Q: What surface does this minibinder cover on its target, cellulose synthase from Alcaligenaceae?

Target: MDATSSVISYLSGRQCAAQWKIFLLSTAQELADKFSAAELRTFMRRVGGRFARELPLPACATLDDIQLAMSQAWTRLDWGWVEITDQADHLHLQHYCAPLEAALGREALDWTPSFLEGVYQQWFEQLGASDRLQVTQVSDFDSIGGIGLRLGSPIAA

Starting binder: NSSEKISRYIAKVSLNIQKYLYLLRKLVRLEEELEESEDEEEEEELEEEIEKIEELMRKVERQYEEDMEKLIEEMKEAEREAER

Predicted structure:
Amino acid sequence: MDATSSVISYLSGRQCAAQWKIFLLSTAQELADKFSAAELRTFMRRVGGRFARELPLPACATLDDIQLAMSQAWTRLDWGWVEITDQADHLHLQHYCAPLEAALGREALDWTPSFLEGVYQQWFEQLGASDRLQVTQVSDFDSIGGIGLRLGSPIAA
Amino acid sequence: NSSEKISRYIAKVSLNIQKYLYLLRKLVRLEEELEESEDEEEEEELEEEIEKIEELMRKVERQYEEDMEKLIEEMKEAEREAER
């Protein structure tokens, strides 16, 4: 990596992040003041669905194809990437390096990861998954932007 | 077919390079924050984050090496098929 490329990347990152960071943080704080976490999780899942519809995936034959396609979309946007593991009765989706804390704040991590639930839900439905399968968060959001999700039948109450 | 497999491994190798560069950029920023920190608790948190990033970089390096090896194998197989 040469010095010119590093400088361009640095300047682009600073301008984009600074331009939006305070606005996004202020928006998240105002939302949290006015709505419950449950309401905000529902809202974020719907936002994720809209996001995914704007970024449809190509036809995929295997889980490896799906993982590659999703990760290409994510890395192009600096939203990290995903690894998909087939578990006997569900899929595990390990998302890496999502910018949710940096963009929307640590306090909003109680509800902002539902955005990813919405994105993955819509993408899998596009790929032919039954509407009875749900994407749900199964780990806390970690300090480097990692989070575990599962695609499977809803856990019975 | 052989051409589709080669294209997929090229895409995987390219993706692993992109992941590595992203992680390197994040590592540099974390190391800068650690140098500037004056709070022991913050320093410990930053050191833990750096360790996690470095572990993830090693994983991505292994994935790159595996995909590159498979790409080379597919290219050699395509050469053998062309000779027949």

A: Two binder helices cover a largely nonpolar patch, including target L68, W81, Y96 and I144, bordered by acidic D64, D78 and E83. All structures and outcomes here are computed, with no measurements behind them. Each round edits the parent, the best binder so far.

Q: Q18 grazes target T75, and L56 rests against target W81 and Y96. Can I order Q18->Y with L56->I without losing binding?

A: No, predicted binding drops. Y18 meets target T75 and hydrogen-bonds to D78, but I56 loses target W81, perhaps because isoleucine branches nearer the backbone.

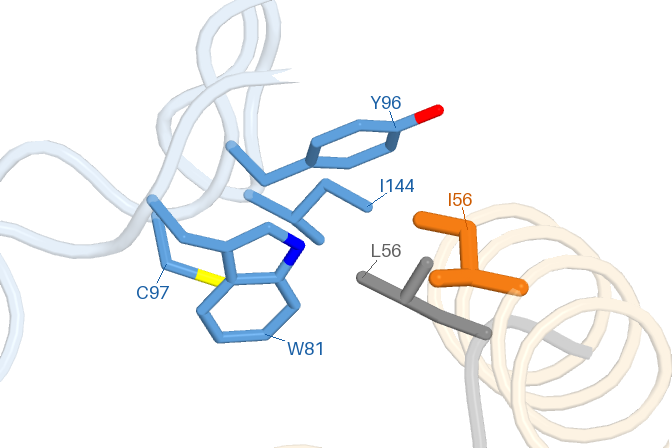
L56->I, with the old side chain gray, the new orange, and target W81, Y96, C97 and I144 blue. Dashes in these pictures mark polar contacts in a single prediction; the text goes by what most predictions agree on, which may be fewer bonds.

Q: R29 has no stable contact, while E49 touches target S143 and I144. Would R29->Q with E49->K bind less well than the parent?

A: No, it is predicted to bind better, and both edits carry forward. K49 keeps those contacts but sits near positive target R106, so the contacts don't explain the gain.

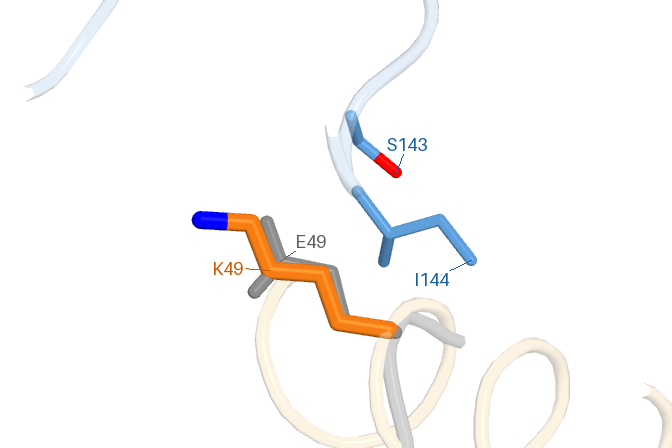
E49->K beside target S143 and I144.

Q: K12 salt-bridges target D64 and touches L68; K59 salt-bridges target E83 and hydrogen-bonds to Y96. Is K12->R with K59->S a help, a hindrance or neither?

A: A predicted hindrance. Both bridges vanish, as does binder Q63's bond to target E83, probably outweighing new bonds to target T75 and R106.

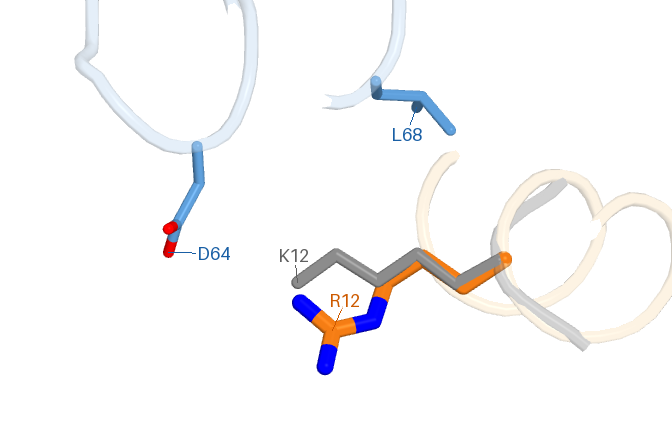
K12->R beside target D64 and L68.

Q: R25 salt-bridges target D78; K52 hydrogen-bonds to target S143 and touches I144. With R25->L and K52->L, is binding tightened or loosened?

A: Neither, as modelled, so the parent stays. L52 retains target I144, and the two lost polar links appear dispensable.

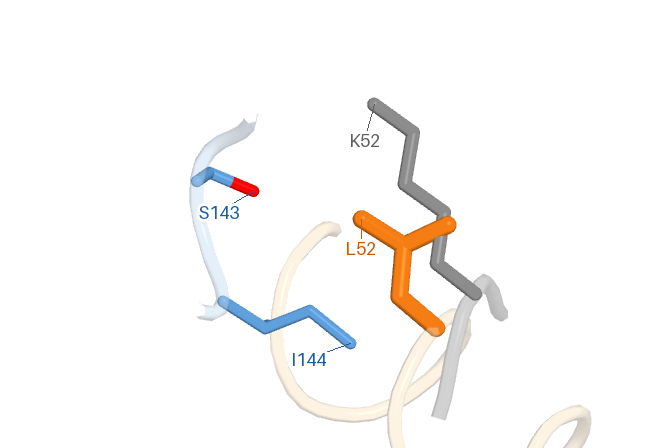
K52->L beside target S143 and I144.

Q: K19 lies against target W81, and K59 holds target E83 and Y96. Can I safely order K19->A with K59->H?

A: No, predicted binding falls sharply. A19 still touches target W81, while H59 trades the target E83 bridge for a hydrogen bond and loses Y96. Lysine's reach and charge may matter at either position.

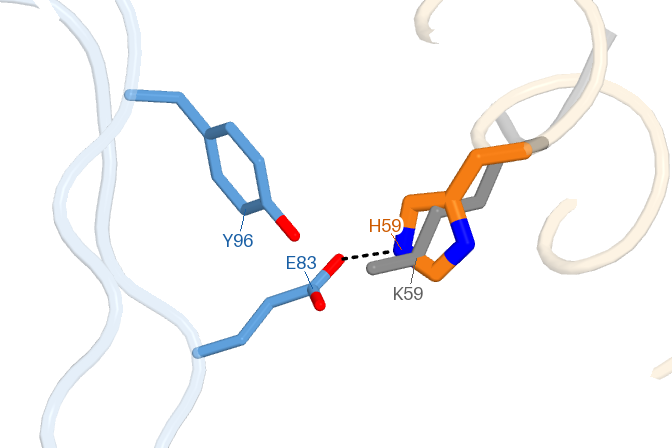
K59->H beside target E83 and Y96.

Q: K12 meets target D64 and L68; V28 has no steady partner. Would K12->M with V28->A bind less well?

A: No, about as well in the prediction, and the parent stays. M12 loses the bridge but keeps target L68, suggesting that nonpolar contact can suffice here.

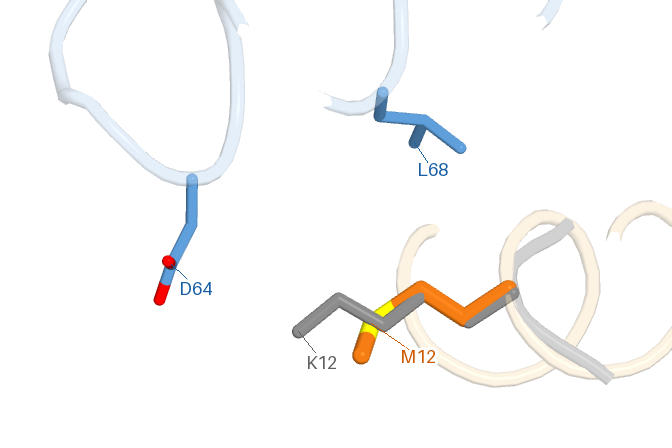
K12->M beside target D64 and L68.

Q: What is your verdict on K19->E with R25->H, where the old residues meet target W81 and D78 respectively?

A: A large predicted hindrance, with no reliable placement of the binder. Removing positive charges and adding a negative one may suit this acidic surface poorly.

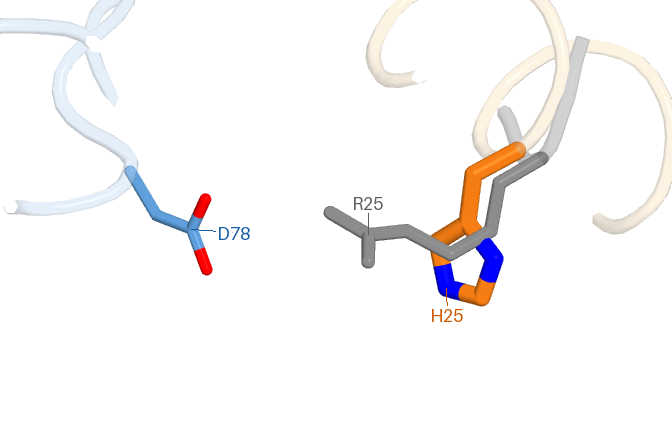
R25->H near target D78, with the variant laid onto the parent's pose.

Q: R25 pairs with target D78, and L56 touches target W81 and Y96. Does R25->H with L56->W tighten or loosen binding?

A: It greatly loosens predicted binding, leaving no trustworthy pose. Tryptophan may crowd the target's aromatic residues, though H25 could also be responsible.

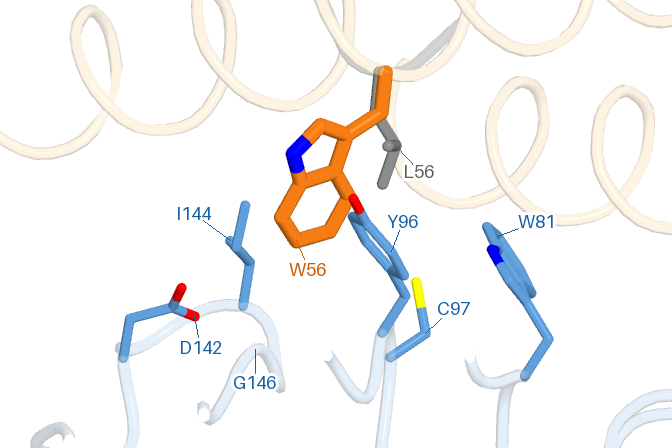
L56->W among target W81, Y96, C97 and I144.

Q: K12 contacts target D64 and L68, and Q18 brushes target T75. Can I order K12->E with Q18->M and keep binding?

A: No, expect a drop. M18 settles against target T75, but E12 scarcely reaches target L68, possibly repelled by D64.

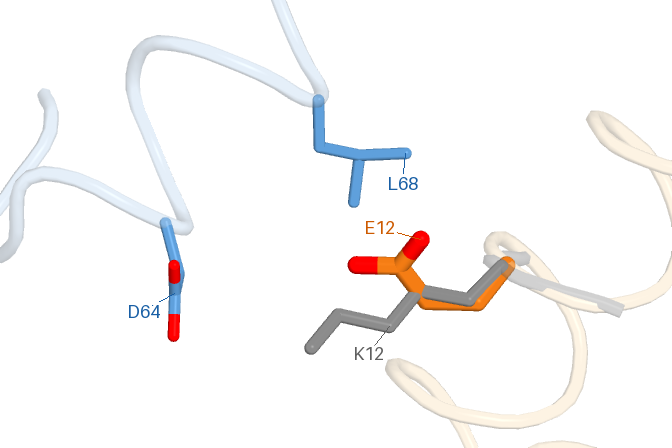
K12->E beside target D64 and L68.

Q: Would K12->Q, at that same site, bind less well alongside L56->I, where leucine meets target W81 and Y96?

A: Yes, less well by prediction. Q12 loses the bridge and only skims target L68, while I56 again misses target W81. Either loss could contribute.

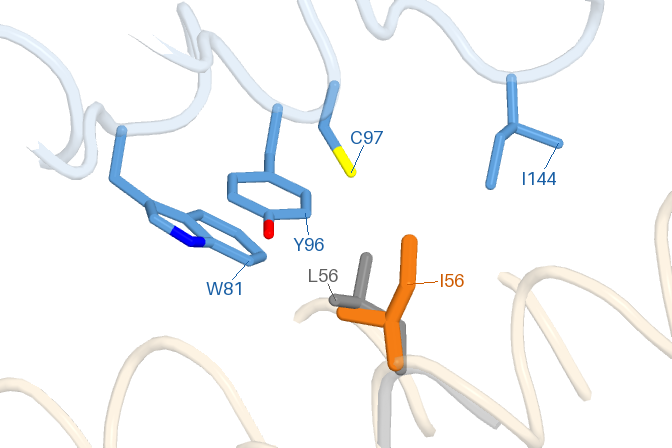
L56->I among target W81, Y96, C97 and I144.

Q: L21 makes no lasting contact, and R25 bridges to target D78. How do you judge L21->E with R25->A?

A: A predicted help, and this becomes the parent. E21 has no steady partner, while A25 gives up the bridge and nestles against target L11. A small side chain may let the helix sit closer, though neither edit is tested alone.

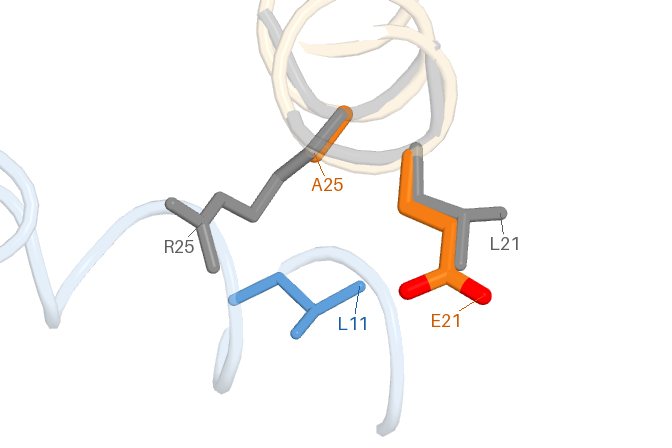
R25->A and L21->E near target L11, with the old binder laid onto the new pose.

Q: K19 rests on target W81, and Q29 grazes target Q15. With K19->Y and Q29->D, is binding tightened or loosened?

A: Greatly loosened, as computed, and the pose is too uncertain to read contacts. Tyrosine's bulk or the more negative charge might be the cause.

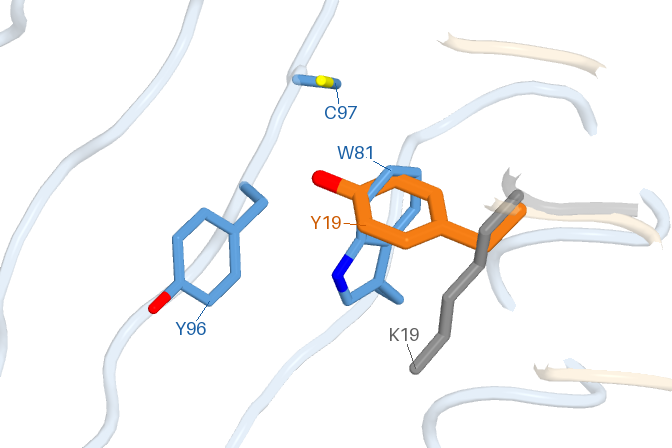
K19->Y near target W81, Y96 and C97, with the variant laid onto the parent's pose.

Q: R8 salt-bridges target D65, and K26 lacks a stable contact. Can I order R8->K with K26->M without worry?

A: Yes, binding is predicted to improve, and both edits are kept. K8 bridges target D64 and D65, and M26 meets target C97. Binder Y22 also gains target D78, and binder V28 gains target L11. Better charge pairing and broader packing may both contribute.

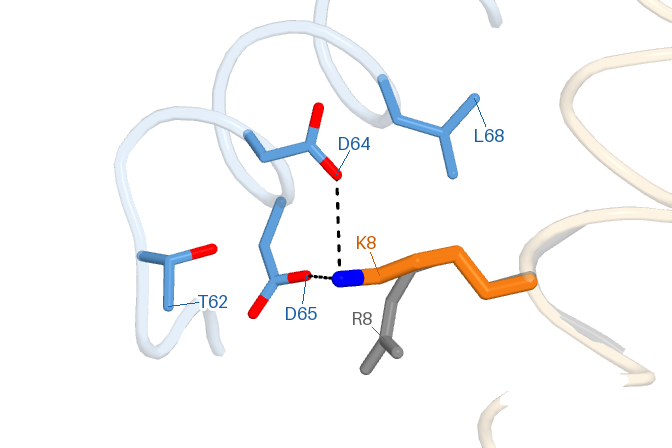
R8->K beside target T62, D64, D65 and L68.

Q: K12 holds target D64 and L68; Y22 spans target R14, D78 and C97. Would K12->N with Y22->G bind less well?

A: Yes, predicted binding weakens. N12 merely brushes target L68, G22 hardly reaches target R14, and binder L56 loses target W81. New contacts elsewhere apparently fail to compensate.

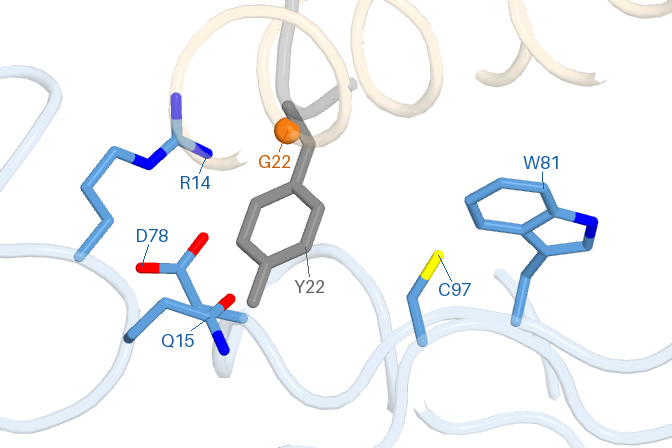
Y22->G among target R14, D78, W81 and C97.

Q: E21 skims target R14, and Q29 lies against target S12. Does E21->A with Q29->Y help or hinder?

A: Neither, by prediction, so the parent stands. Y29 keeps target S12, and A21 has no steady partner. Some contacts with target T75, D78 and C97 disappear elsewhere, at little apparent cost.

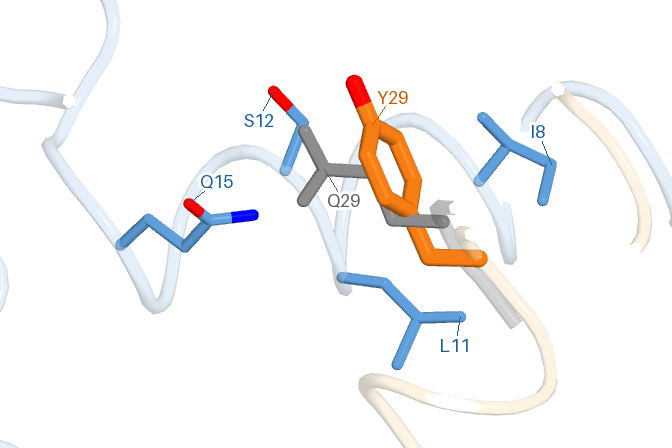
Q29->Y beside target I8, L11, S12 and Q15.

Q: A11 touches target L68, and Y22 covers target R14, D78 and C97. Does A11->G with Y22->G tighten or loosen binding?

A: It loosens modelled binding. Both glycines make only glancing contacts, and besides removing packing surface, they may destabilize the helix.

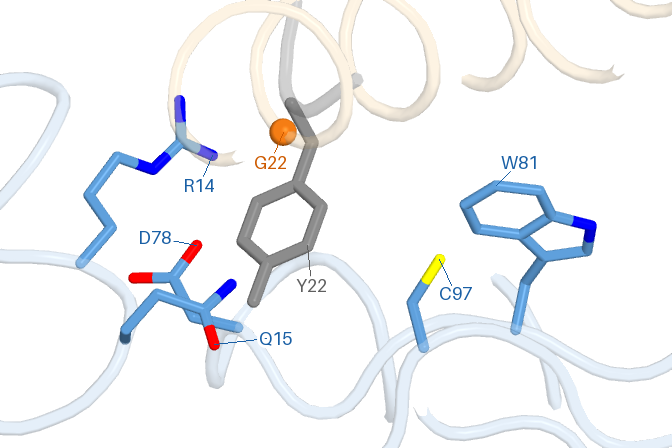
Y22->G near target R14, D78, W81 and C97.

Q: L23 sits against target W81, and K49 against target S143 and I144, near R106. Can I order L23->E with K49->Y without losing binding?

A: No, expect a steep drop. E23 still meets target W81, where burying a charge is probably costly. Y49 loses target I144, and contacts elsewhere with target L11, D78 and C97 go too, so the blame may be shared.

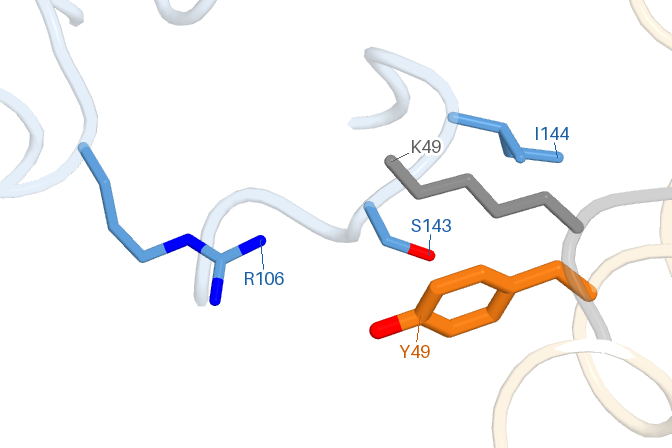
K49->Y beside target R106, S143 and I144.

Q: Which design is best overall?

A: The one carrying R8->K, L21->E, R25->A, K26->M, R29->Q and E49->K. It has a confidently modelled interface and is predicted to bind far better than the start.

Its sequence: NSSEKISKYIAKVSLNIQKYEYLLAMLVQLEEELEESEDEEEEEELEEKIEKIEELMRKVERQYEEDMEKLIEEMKEAEREAER

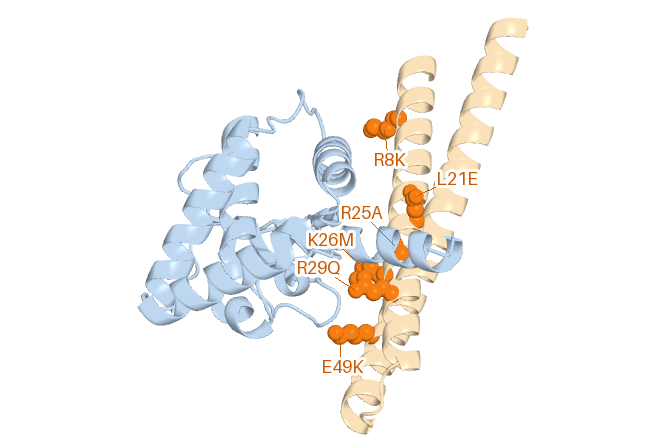
The whole complex, with the target pale blue, the binder pale orange and changed side chains as orange spheres.

Q: What does this target want from a binder?

A: The predictions favor lysines at binder positions 8 and 59, facing target D64, D65 and E83, and a lysine or methionine at binder position 12 to reach target L68. Around target W81 and Y96, they favor keeping binder K19, L23 and L56, with binder Y22 and M26 covering target C97. A small binder A25 suits target L11, while binder K49, K52 and I53 cover target I144.

They disfavor glycine at binder positions 11 and 22, acids at 19 and 23, shorter polar residues at 12 and 59, and isoleucine or tryptophan at 56. Because the edits come in pairs, each single-position preference remains an inference.